# Side-chain swaps in a minibinder against the thermosome

The target was the thermosome of Thermoplasma acidophilum, an archaeal chaperonin, and the sequence used may be a single domain of it. The site lay across helices and neighbouring loops that mixed greasy side chains with charged ones.

Target sequence: MNGIIVDKEKVHPGMPDVVKDAKIALLDAPLEIKKPEFDTNLRIEDPSMIQKFLAQEENMLREMVDKIKSVGANVVITQKGIDDMAQHYLSRAGIYAVRRVKKSDMDKLAKATGASIVSTIDEISSSDLGTAERVEQVKVGEDYMTFVTGSKNHHHHHH

Starting minibinder, 67 residues: SEVEKIKASLGLLIDIAAEALENSDPDDPDDRENLQYLFDRLKIVRSVFANNPAYKEYIEAIDKILQ

The binder's first helix ran along target Q51, L54, E58 and H88, and its second along target K35, F38, I50 and E57. Aspartates near the turn between them paired with target R99 and R100. Every structure and binding change described here came from a computational prediction, and none was observed in an experiment.

## Step 1: I6L, N23R, L38N

Together, I6L, N23R and L38N greatly improved predicted binding, and the variant became the running best. Binder N23 had only rested against target P13, whereas the longer arginine also reached H12 and hydrogen-bonded to Q87 and the V11 backbone. Binder N38 offered target D84 a hydrogen bond where leucine had put a greasy surface beside the charge. L6 kept contact with target Q51 but lost P47. The new polar contacts plausibly drove the gain, though no swap was tested alone.

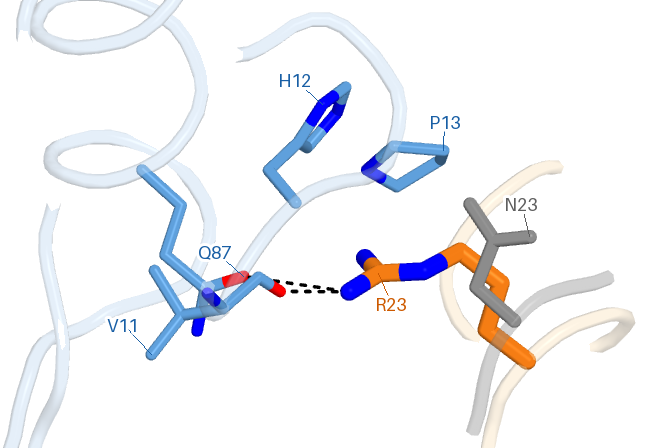
N23R near target V11, H12, P13 and Q87, with the old side chain gray, the new one orange and target residues blue. In every panel, a dashed line is a polar contact in that particular model; the text goes by what most predictions agree on, which may be fewer bonds.

## Step 2: E2D

E2D left predicted binding essentially unchanged and was not kept. Glutamate and the shorter aspartate both only grazed target Q51, suggesting that an acid here contributed little.

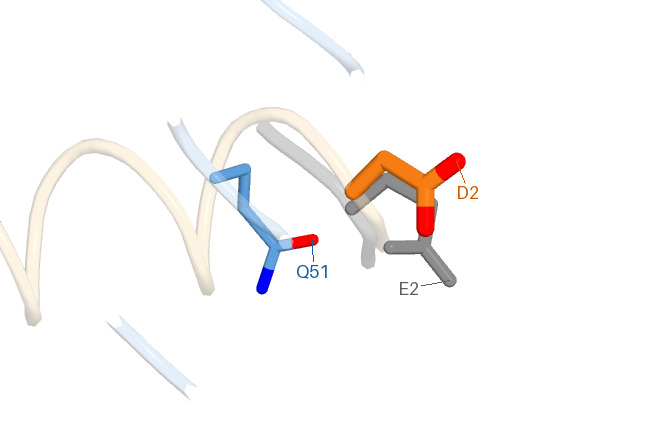
E2D beside target Q51.

## Step 3: L6S, R23W, R41F

With L6S, R23W and R41F, the design was far less likely to bind, by the model, and had no reliable placement on the target. Serine offered less surface to target Q51, tryptophan could not reproduce arginine's hydrogen bonding, and phenylalanine removed the charge that binder R41 had paired with target E57. Any of these could have mattered.

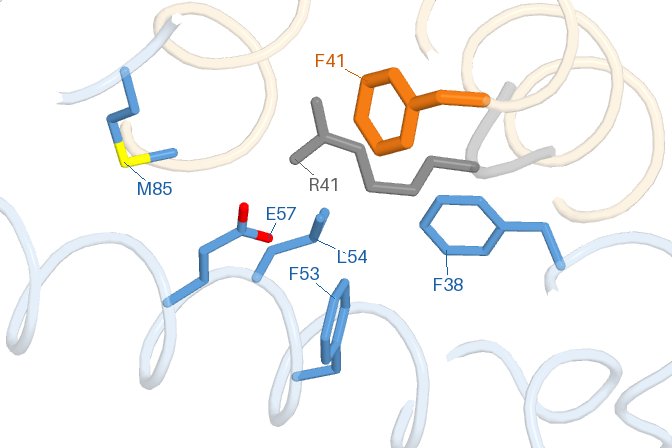
R41F among target F38, F53, L54, E57 and M85.

## Step 4: E2L, S9E, Y37R

Combining E2L, S9E and Y37R reduced predicted binding. Binder S9 had touched target L54 and hydrogen-bonded to E58, but glutamate brought a like charge close to that acid. Binder Y37 had lain against target K35 and F38 and hydrogen-bonded to E57, while arginine turned to form salt bridges with E32 and D83. L2 settled against target Q51. The new contacts apparently fell short of covering the losses, and the running best stood.

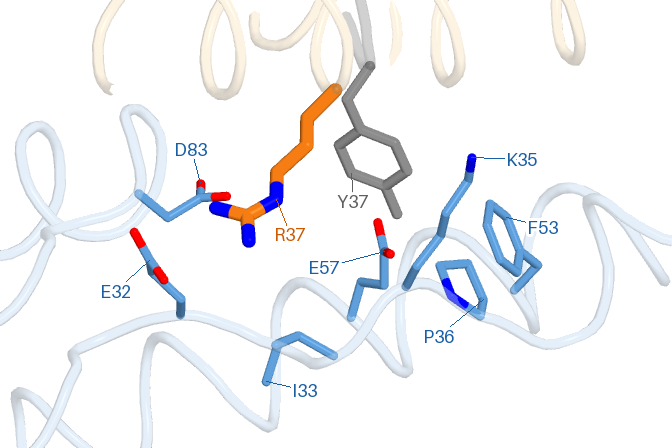
Y37R with target E32, I33, K35, P36, F53, E57 and D83.

## Step 5: L12N, I16E, D40M

Predicted binding was sharply reduced by L12N, I16E and D40M, and the model could not place the binder with confidence. Binder L12 and I16 had together covered target H88, with I16 also against D84 and M85. Making both polar, with a new acid near D84, probably spoiled that patch. The effect of replacing binder D40, which had touched target F38, could not be separated.

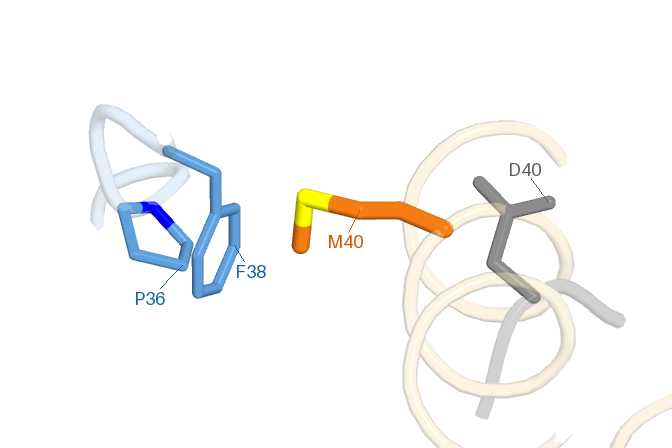
D40M near target P36 and F38.

## Step 6: E2L, S9E, Y37K

E2L, S9E and Y37K made the design less likely to bind, by the model. L2 again met target Q51. Binder E9 found a hydrogen bond to Q51 and contact with A55, yet still sat near target E58. Lysine gave up the tyrosine's contacts and only brushed target E32, I33 and D83. Neither positive side chain at position 37 had reproduced the ring's packing.

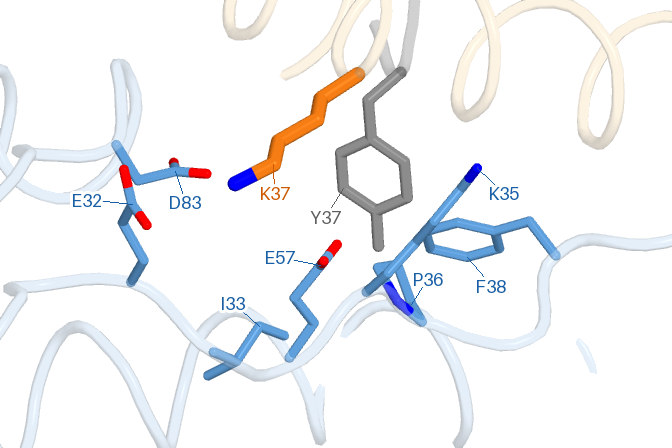
Y37K with target E32, I33, K35, P36, F38, E57 and D83.

## Step 7: R41W, I44G, F49Y

The swaps R41W, I44G and F49Y greatly reduced predicted binding and left no dependable model of the complex. Tryptophan could not form a salt bridge with target E57. Glycine removed the side chain that had met target F38 and I44, and may have loosened the helix. Tyrosine added a hydroxyl to a ring that had faced nonpolar target P47 and I50. Their separate costs remained unknown.

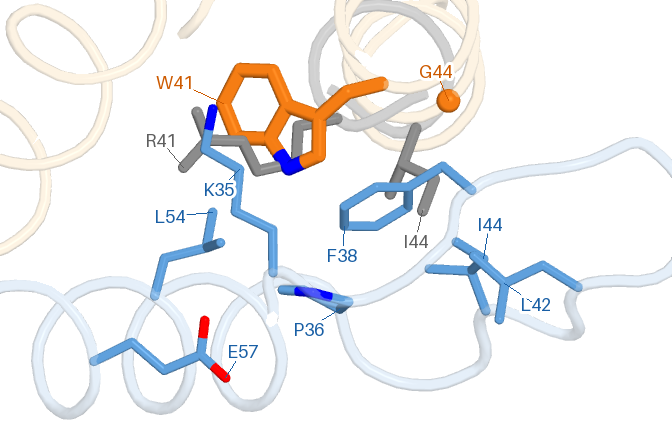
R41W and I44G with target K35, P36, F38, L42, I44, L54 and E57.

## Step 8: S9E

On its own, S9E made binding far less likely, by the model. Serine's hydrogen bond to target E58 gave way to two negative charges side by side, and its contact with L54 disappeared. Binder L12 also lost touch with E58. Repulsion was the likely cause. The milder losses in steps 4 and 6 suggested that the accompanying swaps had partly compensated.

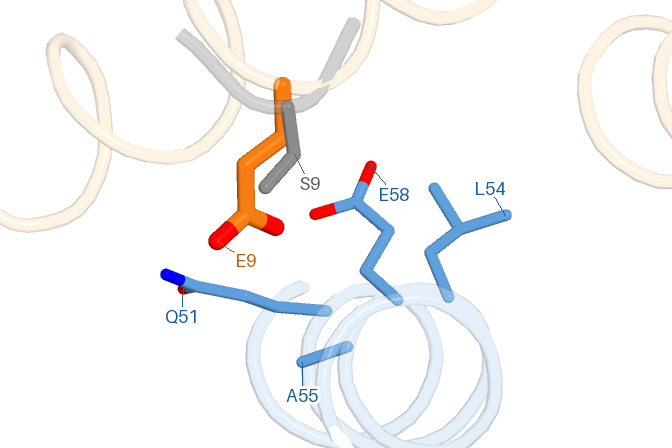
S9E beside target Q51, L54, A55 and E58.

## Step 9: L10I, R41E, V45S

Under L10I, R41E and V45S, predicted binding was heavily reduced, and the binder's position became uncertain. R41E reversed the charge facing target E57, and V45S put a polar group where valine had met target I50. Both seemed likelier causes than the conservative swap at L10, which had scarcely reached target L54.

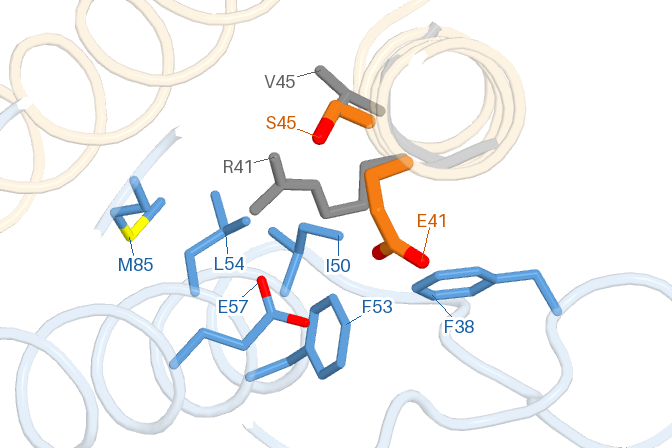
R41E and V45S, laid onto the earlier design's pose, with target F38, I50, F53, L54, E57 and M85.

## Step 10: E2L, D15E, E19A

E2L, D15E and E19A improved predicted binding, giving a new running best. Where glutamate had only skimmed target Q51, L2 lay against both S48 and Q51. Nearby, binder K5 gained contact with Q51 and L6 with P47. E15 just reached target H88, and A19 gave up a hydrogen bond to target H12. Closer packing at the start of the helix was a plausible explanation, although the two acid swaps may have contributed.

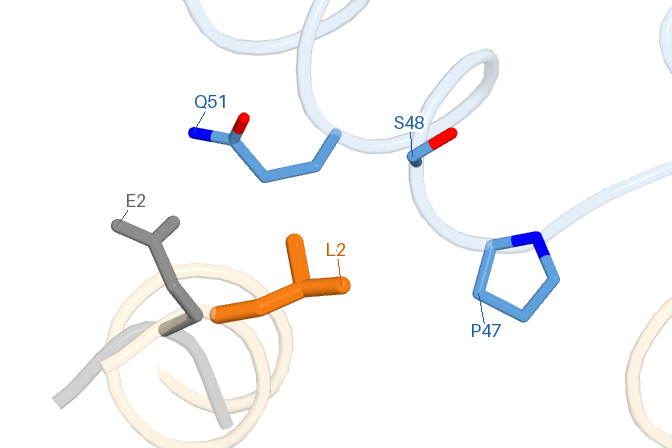
E2L beside target P47, S48 and Q51.

## Step 11: I16V

With I16V the design was more likely to bind, by the model, and it became the running best. Valine touched the same target residues as isoleucine: D84, M85 and H88. Binder A20 gained contact with D84, while R23 lost target P13. The smaller side chain may have let the helix sit closer, but the contacts did not fully explain the gain.

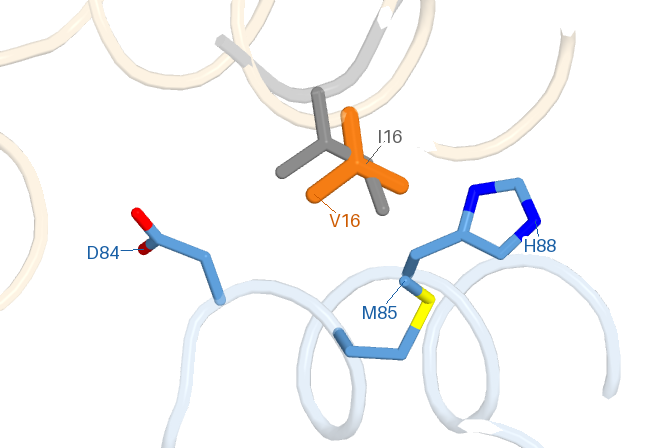
I16V against target D84, M85 and H88.

## Step 12: S9E

Made on the updated running best, S9E greatly reduced predicted binding. This time the glutamate packed against target L54 and A55, but it still replaced the hydrogen bond to E58 with a like charge. That pointed to the charge pairing as the problem, more than any lack of packing.

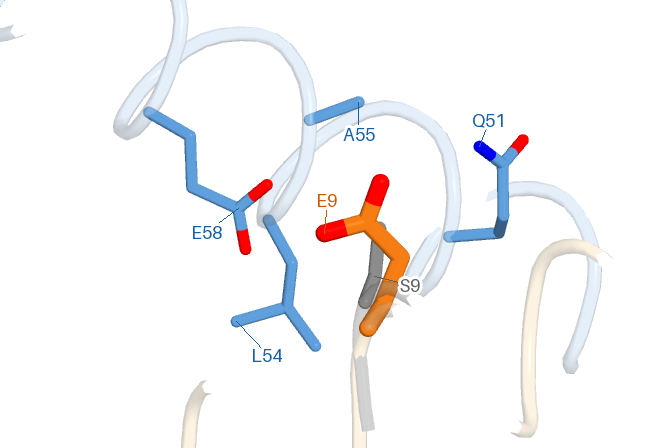
S9E with target Q51, L54, A55 and E58.

## Step 13: S9E, Y37M, D40E

The combination of S9E, Y37M and D40E was far less likely to bind, by the model. Binder E9 again faced target E58. Methionine kept only target P36 among the tyrosine's partners, and E40 lost the contact with target F38. Since S9E alone had caused a large drop, little could be concluded about the other two swaps.

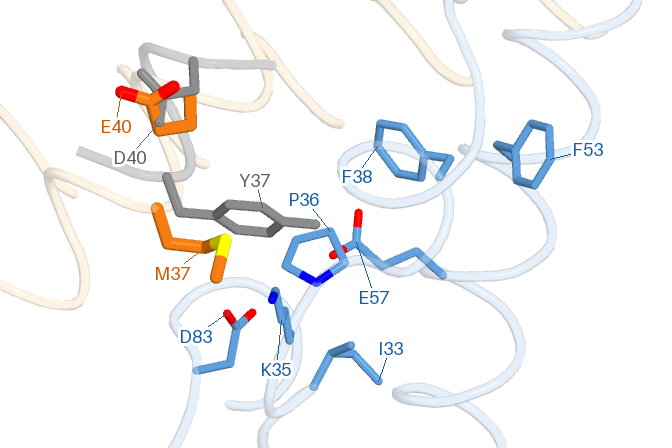
Y37M and D40E with target I33, K35, P36, F38, F53, E57 and D83.

## Step 14: L6P, N38Q, V48A

L6P, N38Q and V48A reduced predicted binding steeply, and no trustworthy bound arrangement emerged. Proline probably disturbed the first helix where L6 had met target P47 and Q51. Glutamine lengthened the side chain that had hydrogen-bonded to target D84, and alanine shrank the one against target E45, P47 and I50. The loss could not be assigned to one swap.

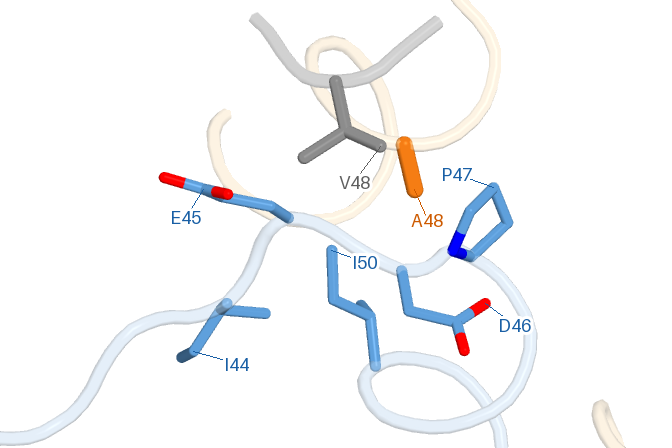
V48A near target I44, E45, D46, P47 and I50.

## Step 15: S9V, R23N, R41T

After S9V, R23N and R41T, binding was much less likely, by the model, with no convincing fit to the site. Valine had no hydroxyl for target E58. Asparagine lacked the charge of R23, which by now paired with target D84, and threonine lacked that of R41, which paired with target E57. Losing partners for all these acids together probably explained the result.

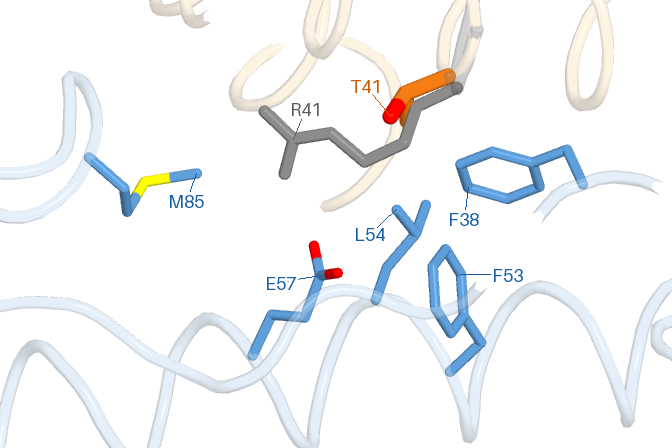
R41T, laid onto the earlier design's pose, with target F38, F53, L54, E57 and M85.

## Step 16: A20S, Y37M, F49L

A20S, Y37M and F49L left predicted binding about the same, so they were not carried forward. Binder S20 hydrogen-bonded to target D84, and L49 kept the contact with target P47. M37 lost the tyrosine's packing and its hydrogen bond to target E57, while binder D28 and D30 lost their pairing with target R99. Either those contacts were dispensable or gains elsewhere offset them.

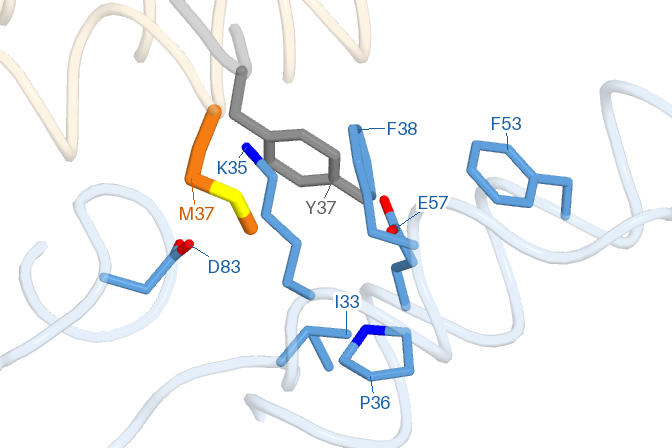
Y37M with target I33, K35, P36, F38, F53, E57 and D83.

## The best design and what the target wants

The best design came from step 11 and carried E2L, I6L, D15E, I16V, E19A, N23R and L38N. Its predicted binding was greatly improved over the start, and its interface was modelled with confidence.

Final sequence: SLVEKLKASLGLLIEVAAAALERSDPDDPDDRENLQYNFDRLKIVRSVFANNPAYKEYIEAIDKILQ

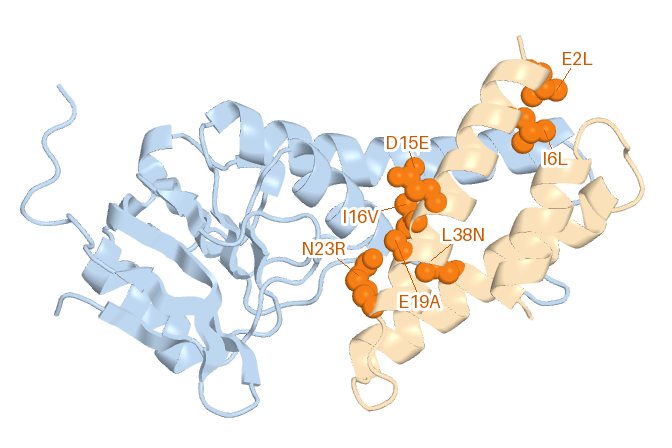
The whole final complex, with the target pale blue, the binder pale orange and side chains that differ from the start as orange spheres.

The predictions favored complementary partners for the target's acids: binder S9 for E58, R41 for E57, and R23 and N38 for D84. Every variant that replaced R41 lost its reliable placement, though each carried other swaps too. Binder D28, D30 and D31 faced the target's R99 and R100 but were never varied.

Around these polar contacts, the favored design used nonpolar side chains: binder L2 and L6 against target Q51, L12 and V16 against M85 and H88, I44 against F38, and V48 against P47 and I50. Valine was preferred to isoleucine at position 16. Binder Y37 made broad contacts, yet it and F49 were replaceable in one combination.

The clearest thing to avoid, by the model, was glutamate at binder position 9, beside target E58. Combinations that stripped away the arginines, made the nonpolar contacts polar, or put proline or glycine into the helices were also strongly disfavored.